The starting design is a 64-residue minibinder against an NTP pyrophosphohydrolase from Bacilli, a member of a group that includes oxidative damage repair enzymes.

Target sequence: MNYKFWTVVMIQKEDRVLLLNRQHDHFKGYIPPGGKVDFPEGFAEGAIREVKEETGLDVQSLVFKGISHYTNPELHDHFIIYNYWTDHFTGEVLGSCNEGELEWVKISEARNYPMQEDIQVRFDLFFEPGTFEIHTMWDERNNQIDKRIIHKL

Starting binder sequence: SIPDFMYRLKSHAKIFAPFFGMSNDEIFADLVEDIEEYVRENGLSDAEKDAMIDQAKEIVDELN

Backbone model:
């Protein structure tokens, strides 16, 4: 079984969230900062490192929001995204990074922005109290999502 | 086997890459990491590794 761990951080300032507008590949759209956890670092350490690398911000604390768990039963494969939120950070946002342009987007307007479906599904959950778990099961034979289950915890 | 491994790697990348909005360079780097681990675990030759890395380039091209 091949395990991969990823982090996502919704960085909020007042009524805005910091998003990356990716334009350089066929995977275009707005996403929060994040990235792969580099063994043997911890998940929170990886999240803070990725935010620093991509945005220039120094995160002071994180709130754990939950996990997104993708499974592919035919290939016996899965990956996990650790979802975080913060409004405690210092520093100045970089103008851009290798992955795209950084924008402070009003949370109330962000849903009108082109975001990948996986982000759209869990976007509101970052800003609600509590934690969540999202389980996505892939149908390898038909090359599509078989089901997605959301647990508010 | 190498063909089975490379098939699984391609199938994984096809799903994983859009989930995280990965660039082509990020996808390639991730594929190379997995290939190098497989090579070490199975005691494969440098020639076998190089051929697998060439296939990884094709995988990235196919995702575009």
């Amino acid at each position: 079984m091949n395990y991969k761990f990823w982090t996502v951080v919704m960085i909020q300032k007042e009524d805005r969230v910091l998003l990356l507008n990716r334009q350089h590949d066929h995977f275009k759209g707005y996403i929060p900062p994040g990235g792969k956890v580099d063994f043997p670092e911890g998940f929170a350490e990886g999240a803070i490192r990725e935010v620093k690398e991509e945005t220039g911000l120094d995160v002071q604390s994180l709130v754990f929001k939950g996990i997104s768990h993708y499974t592919n039963p035919e290939l016996h494969d899965h990956f996990i995204i650790y979802n975080y939120w913060t409004d405690h950070f210092t520093g100045e946002v970089l103008g851009s990074c290798n992955e795209g342009e950084l924008e402070w987007v009003k949370i109330s307007e962000a849903r009108n922005y082109p975001m990948q479906e996986d982000i759209q599904v869990r976007f509101d959950l970052f800003f609600e109290p509590g934690t969540f778990e999202i389980h996505t099961m892939w149908d390898e034979r038909n090359n599509q999502i078989d089901k997605r289950i959301i647990h508010k915890l | 086997s190498i063909p089975d491994f490379m098939y699984r790697l391609k199938s994984h990348a096809k799903i994983f890459a859009p989930f995280f909005g990965m660039s082509n360079d990020e996808i390639f780097a991730d594929l190379v990491e997995d290939i190098e681990e497989y090579v070490r675990e199975n005691g494969l030759s440098d020639a076998e590794k190089d051929a697998m890395i060439d296939q990884a380039k094709e995988i990235v091209d196919e995702l575009n």

The binder's first helix and the following loop lay Ile15, Phe16, Phe19 and Phe20 across a hydrophobic surface formed by target Trp6, Tyr70, Phe79, Ile81 and Trp138. Acidic residues on its second helix pair with target Lys4, Arg22 and Lys36. All structures and binding outcomes described here are computed predictions, not measurements.

## Variant 1: P18T+S23R

In the starting design, Pro18 of the first helix rests against target Phe27, while Ser23 in the loop grazes target Arg22 and Asp25. With P18T+S23R in place, predicted binding rises sharply, and this variant becomes the current lead.

Arg23 forms a salt bridge with target Glu99, whereas Thr18 only brushes target Gln116. The charge pair may help, as may removing a proline from the helix, but their contributions cannot be separated.

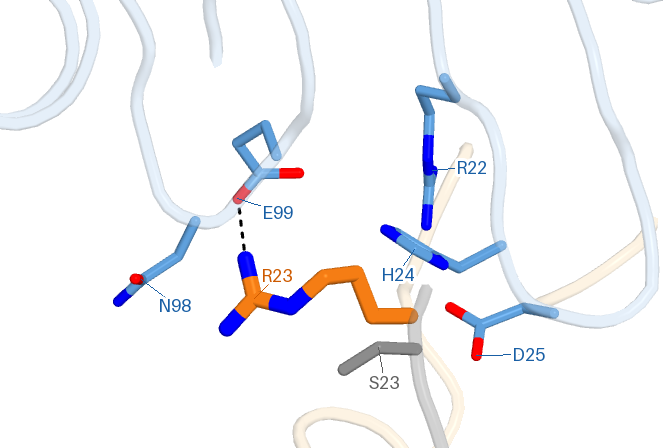
S23R near target Arg22, Asp25 and Glu99, with the old side chain in gray, the new one in orange and target residues in blue. These views use one predicted model apiece and draw its polar contacts as dashes; the text follows the consensus of the predictions, so the two can differ.

## Variant 2: I15Y+F20Y

Ile15 lies against target Tyr70, Phe79 and Trp138, and Phe20 against target Trp6, Tyr70, Phe79 and Ile81. The I15Y+F20Y variant's modelled grip is about as tight as before, so the current lead stands.

Tyr15 keeps the same partners, and Tyr20 keeps all but target Tyr70. Both sites appear to accommodate a six-membered ring bearing a hydroxyl.

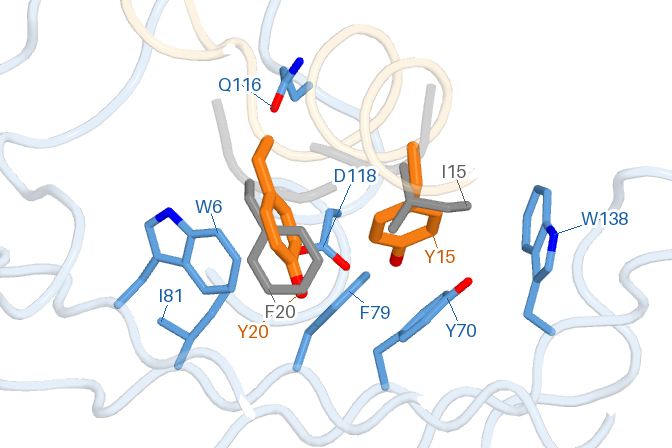
I15Y+F20Y among target Trp6, Tyr70, Phe79, Ile81 and Trp138.

## Variant 3: S11N+F16V

On the first helix, Ser11 hydrogen-bonds to target Glu140, and Phe16 nestles against target Lys4, Trp6 and Phe79. The S11N+F16V change is predicted to hurt binding severely and is dropped.

No reliable bound arrangement emerges. Valine is much smaller than phenylalanine and less suited to a helix, a plausible cause, although Asn11 may contribute.

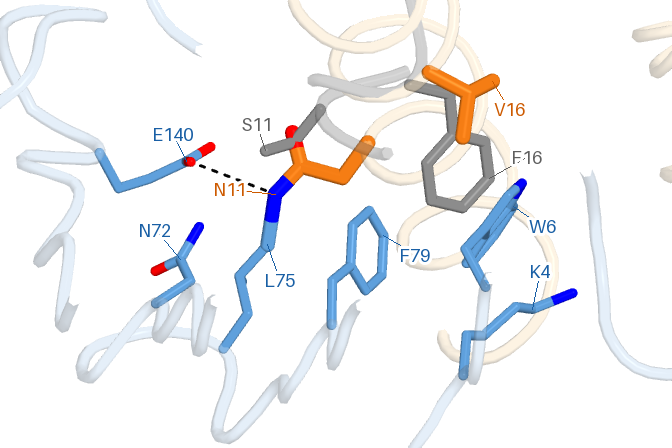
S11N+F16V with target Lys4, Trp6, Phe79 and Glu140.

## Variant 4: T18K+G21S

Thr18 scarcely reaches target Gln116, and Gly21 in the loop makes backbone hydrogen bonds with target Arg22 and Gln116. Relative to the current lead, T18K+G21S strengthens the computed association, and both edits are carried forward.

Lys18 lies against target Trp138. Ser21 retains the backbone bonds, touches target Ile31 and adds a hydrogen bond to target Gln116, while binder Met22 gains a backbone bond to target Arg22. Lysine's long, cationic side chain suits an aromatic neighbour, and serine offers a hydroxyl with little bulk, so either could explain the gain.

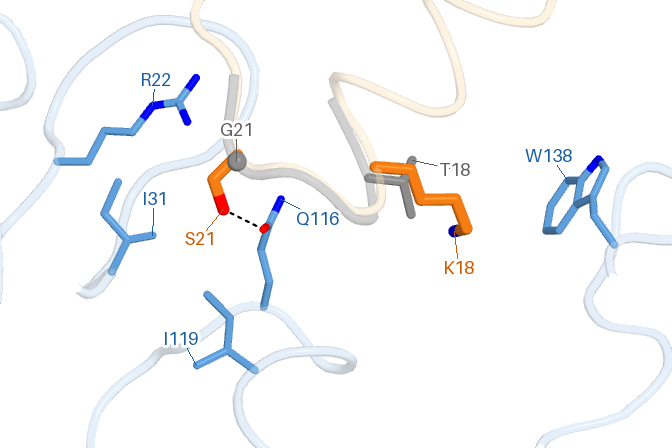
T18K+G21S beside target Arg22, Ile31, Gln116 and Trp138.

## Variant 5: R8S+K18Q

Arg8, early in the first helix, contacts target Asn2 and Leu75, while Lys18 meets target Trp138. Carrying R8S+K18Q, the binder is expected to bind much like the current lead, which is retained.

Ser8 just reaches target Leu75, and Gln18 skims target Gln116 and Trp138. The packing of the two long basic side chains therefore seems dispensable.

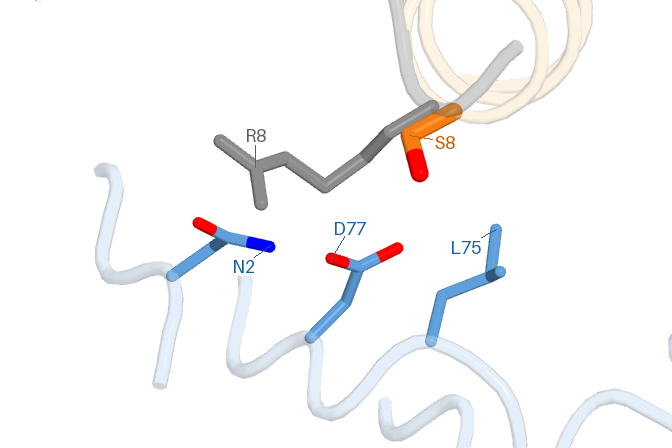
R8S near target Asn2, Leu75 and Asp77.

## Variant 6: K14F+F19P

Lys14 lightly touches target Asn143, and Phe19, ending the first helix, sits among target Tyr70, Asp118, Trp138 and Ile145. Predicted affinity following K14F+F19P decreases greatly, and the pair is rejected.

The binder cannot be placed with confidence. Proline removes both an aromatic ring and a backbone hydrogen-bond donor, making it the likelier cause, though Phe14 is not tested alone.

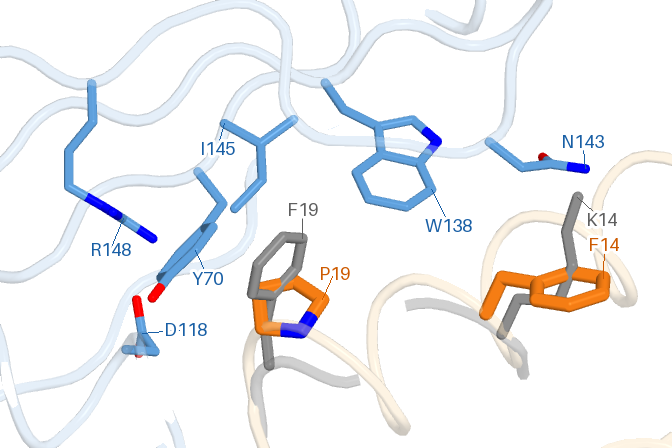
K14F+F19P with target Tyr70, Asp118, Trp138, Asn143 and Ile145.

## Variant 7: Y7G+A17G

In the first helix, Tyr7 contacts target Leu75 and hydrogen-bonds to target Glu140. Ala17 touches target His26 and has a backbone bond with target Gln116. With Y7G+A17G in place, computed binding stays roughly level, and the current lead is kept.

Gly7 makes no lasting contact, and Gly17 keeps only the backbone bond. Both original side chains probably contribute little.

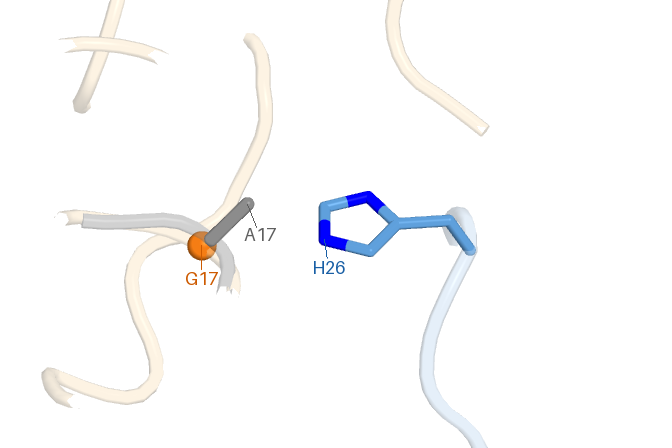
A17G beside target His26.

## Variant 8: F16D+D30V

Phe16 sits against target Lys4, Trp6 and Phe79, while Asp30 on the second helix forms salt bridges with target Lys4 and Lys36. The F16D+D30V variant's predicted grip is far looser than before, and it is discarded.

There is no dependable model of the complex. Placing a carboxylate against aromatic rings and removing one from between lysines could each be costly.

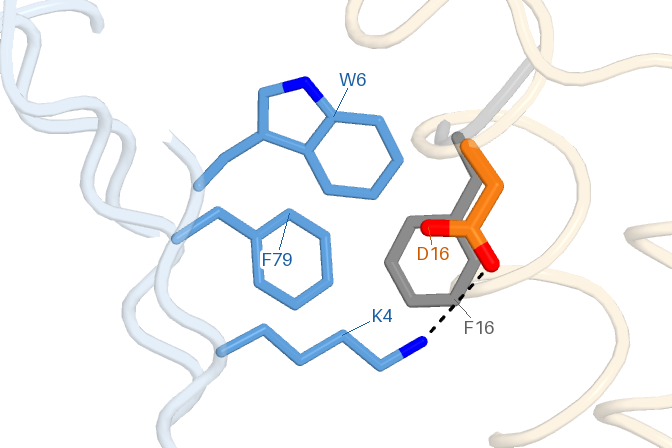
F16D with target Lys4, Trp6 and Phe79.

## Variant 9: F16L+M22W

Phe16 shares target Trp6 with the loop residue Met22, which also has a backbone bond to target Arg22. The F16L+M22W change hurts modelled binding badly and is not kept.

Both new residues touch target Trp6, but Leu16 loses target Lys4 and Phe79. Binder Lys18 and Ser21 also part from target Trp138 and Ile31, respectively. Leucine may underfill its site, and bulky tryptophan may displace the loop.

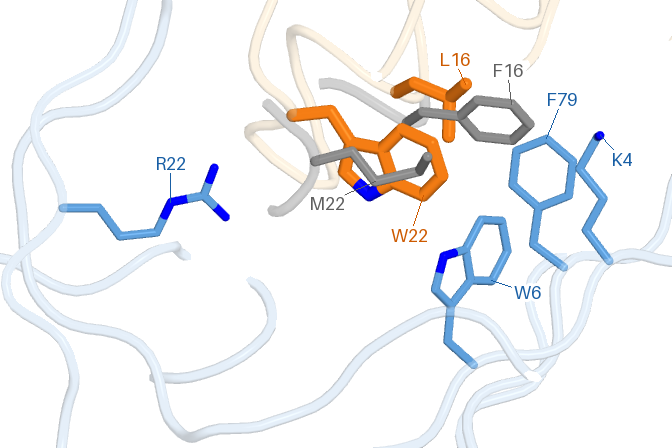
F16L+M22W near target Lys4, Trp6, Arg22 and Phe79.

## Variant 10: M22Q+N24Y

Met22 leans on target Trp6. Asn24, opening the second helix, has packing and a backbone bond with target Asp25, plus a hydrogen bond to target His26. Relative to the current lead, M22Q+N24Y weakens the predicted association and is set aside.

Gln22 preserves methionine's contacts, while Tyr24 retains only the backbone bond. Polar glutamine may be a poorer partner for target Trp6, or tyrosine may fit badly at this polar edge.

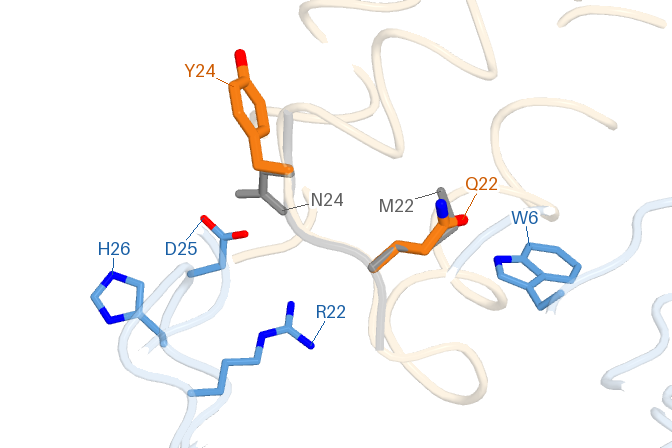
M22Q+N24Y beside target Trp6, Arg22, Asp25 and His26.

## Variant 11: F16L+A17S

Phe16 engages target Lys4, Trp6 and Phe79, and its neighbour Ala17 meets target His26 and Gln116. Carrying F16L+A17S, the binder is predicted to be much weaker than the current lead, which stays.

Leu16 reaches both target rings this time but misses target Lys4. Ser17 loses the backbone bond to target Gln116 and only grazes target His26. Since position 17 tolerates glycine, suspicion falls on leucine, though serine is not cleared.

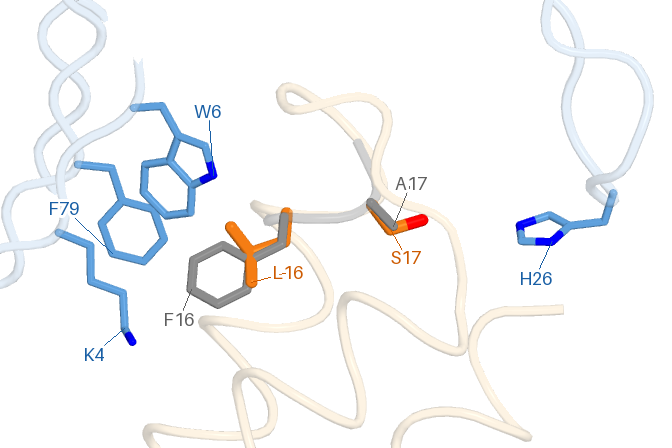
F16L+A17S among target Lys4, Trp6, His26 and Phe79.

## Variant 12: F20L+R23W

In the loop, Phe20 contacts target Trp6, Tyr70, Phe79 and Ile81, and Arg23 pairs with target Glu99. Computed affinity following F20L+R23W decreases steeply, so neither edit is adopted.

Leu20 loses target Tyr70 and Phe79. Trp23 spreads over target Arg22, His24, Asp25 and Glu99, with a hydrogen bond replacing the salt bridge. Its broader contact apparently cannot offset the lost ring and charge pair.

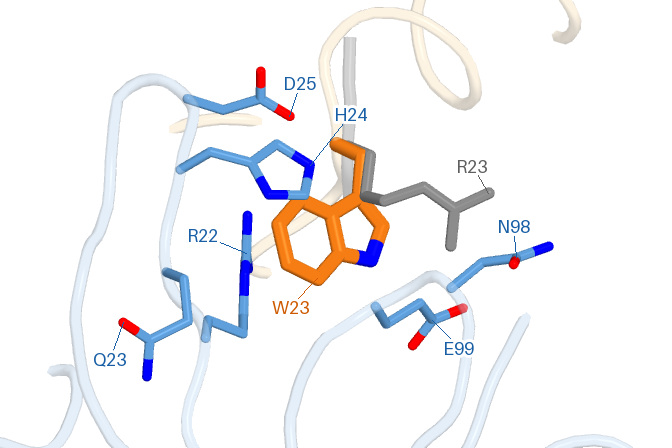
R23W against target Arg22, His24, Asp25 and Glu99.

## Variant 13: F19Y+F20I

Phe19 and Phe20 both touch target Tyr70 and together span the surface from target Trp138 to Trp6. With F19Y+F20I in place, predicted binding falls sharply, leaving the current lead unchanged.

Tyr19 keeps only target Trp138 and Ile145, and Ile20 only target Trp6 and Ile81. Isoleucine repeats leucine's losses, suggesting that these aliphatic side chains cannot fill the site, although the hydroxyl of Tyr19 may also interfere.

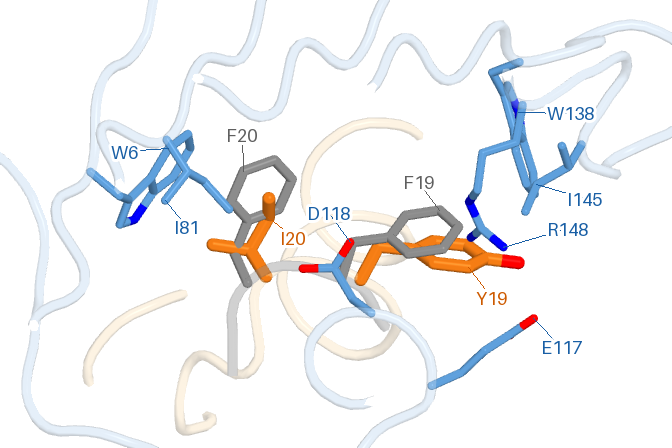
F19Y+F20I with target Trp6, Ile81, Asp118, Trp138 and Ile145.

## Variant 14: F20W+D30P

Phe20 occupies the hydrophobic site around target Phe79, and Asp30 bridges target Lys4 and Lys36. The F20W+D30P variant's modelled grip is much looser than before, and it goes no further.

Trp20 has the same partners as the tolerated Tyr20, whereas Pro30 forfeits the salt bridges and may distort the second helix. Tryptophan's bulk could matter too, since nearby binder residues lose contacts.

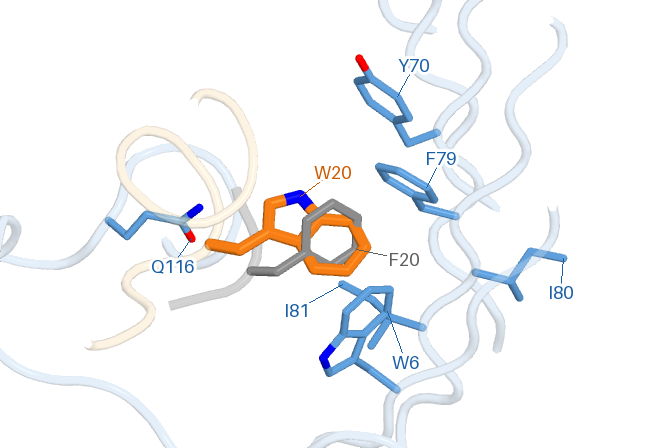
F20W among target Trp6, Tyr70, Phe79 and Ile81.

## Variant 15: K14L+N24S

Lys14 has marginal contact with target Asn143, and Asn24 engages target Asp25 and His26. The K14L+N24S change is essentially neutral for predicted binding and is not carried forward.

Leu14 finds no consistent partner. Ser24 keeps the backbone bond and adds a hydrogen bond to target Asp25, so a small polar residue seems sufficient. Binder Met22 loses its backbone bond to target Arg22 at no evident cost.

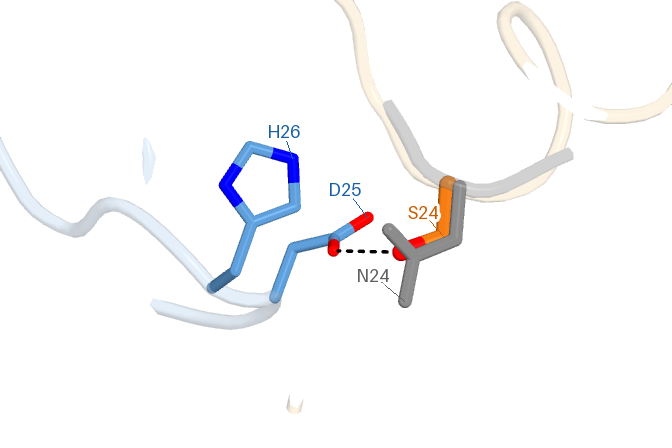
N24S beside target Asp25 and His26.

## Variant 16: M22F+N24Q

Met22 contacts target Trp6 and Arg22, and Asn24 contacts target Asp25 and His26. Relative to the current lead, M22F+N24Q greatly weakens the computed association and is rejected.

Phe22 touches target Trp6, but binder Phe20 no longer does, and binder Phe19 leaves target Asp118. Gln24 meets target His26 without hydrogen-bonding to it. A ring at position 22 may crowd the neighbouring aromatics, though the two edits are not separated.

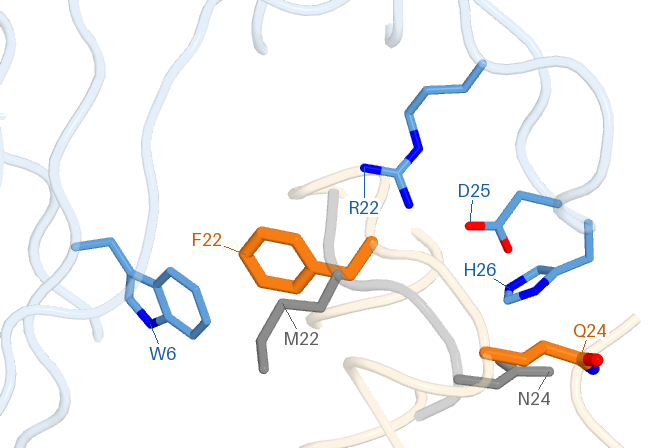
M22F+N24Q near target Trp6, Arg22, Asp25 and His26.

## Variant 17: F20L+I27S

Phe20 lies among target Trp6, Tyr70, Phe79 and Ile81, while Ile27 on the second helix only skims target His26. Carrying F20L+I27S, the binder is expected to be far weaker than the current lead, which remains.

Leu20 again misses target Tyr70 and Phe79, and Ser27 has no stable target contact. The missing ring is a likely cause, although Ile27 may also support the binder's own fold.

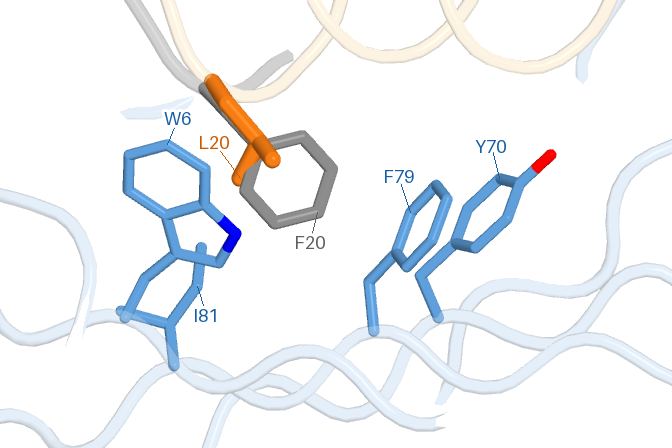
F20L with target Trp6, Tyr70, Phe79 and Ile81.

## Variant 18: F20L+D30W

Phe20 reaches target Tyr70 and Phe79 within its hydrophobic site, and Asp30 pairs with target Lys4 and Lys36. Predicted affinity following F20L+D30W decreases greatly, and the current lead is retained.

Leu20 holds only target Trp6 and Ile81. Trp30 lies against target Lys4, Trp6 and Lys36 without salt bridges, and binder Phe16 loses target Trp6. Added bulk seems a poor substitute for the original ring and charge.

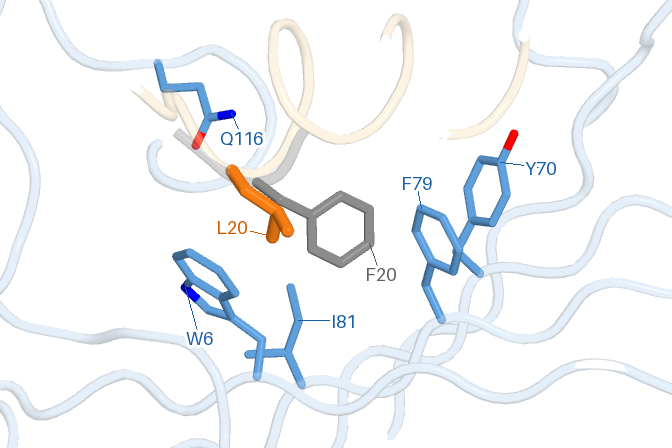
F20L near target Trp6, Tyr70, Phe79, Ile81 and Gln116.

## The resulting design

The best design overall is variant 4, which carries P18K+G21S+S23R relative to the start. It is predicted to bind far better than the starting design, with a confidently modelled interface.

Final binder sequence: SIPDFMYRLKSHAKIFAKFFSMRNDEIFADLVEDIEEYVRENGLSDAEKDAMIDQAKEIVDELN

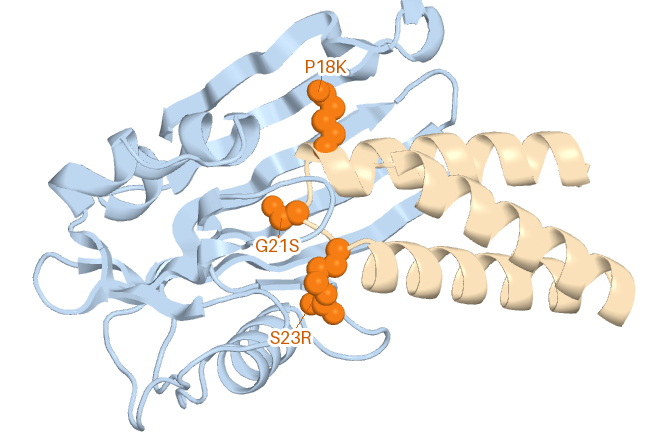
The whole final complex, with the target in pale blue, the binder in pale orange and side chains that differ from the start as orange spheres.

The predictions favor an aromatic core of binder Phe16, Phe19 and Phe20, covering target Trp6, Tyr70, Phe79, Ile81 and Trp138. Tyrosine is tolerated at binder positions 15 and 20, but every other variant that alters those three phenylalanines fares much worse. Because all edits come in pairs, preferences at single positions remain inferences.

Around that core, the predictions favor Ser21 near target Gln116, flexible Met22 on target Trp6, Arg23 opposite target Glu99, a small polar residue at position 24, and Asp30 between target Lys4 and Lys36. Binder positions 7, 8 and 18 appear more forgiving. The changes to avoid are smaller or charged side chains in the core, rings at position 22, proline in the helices and loss of the acid at position 30.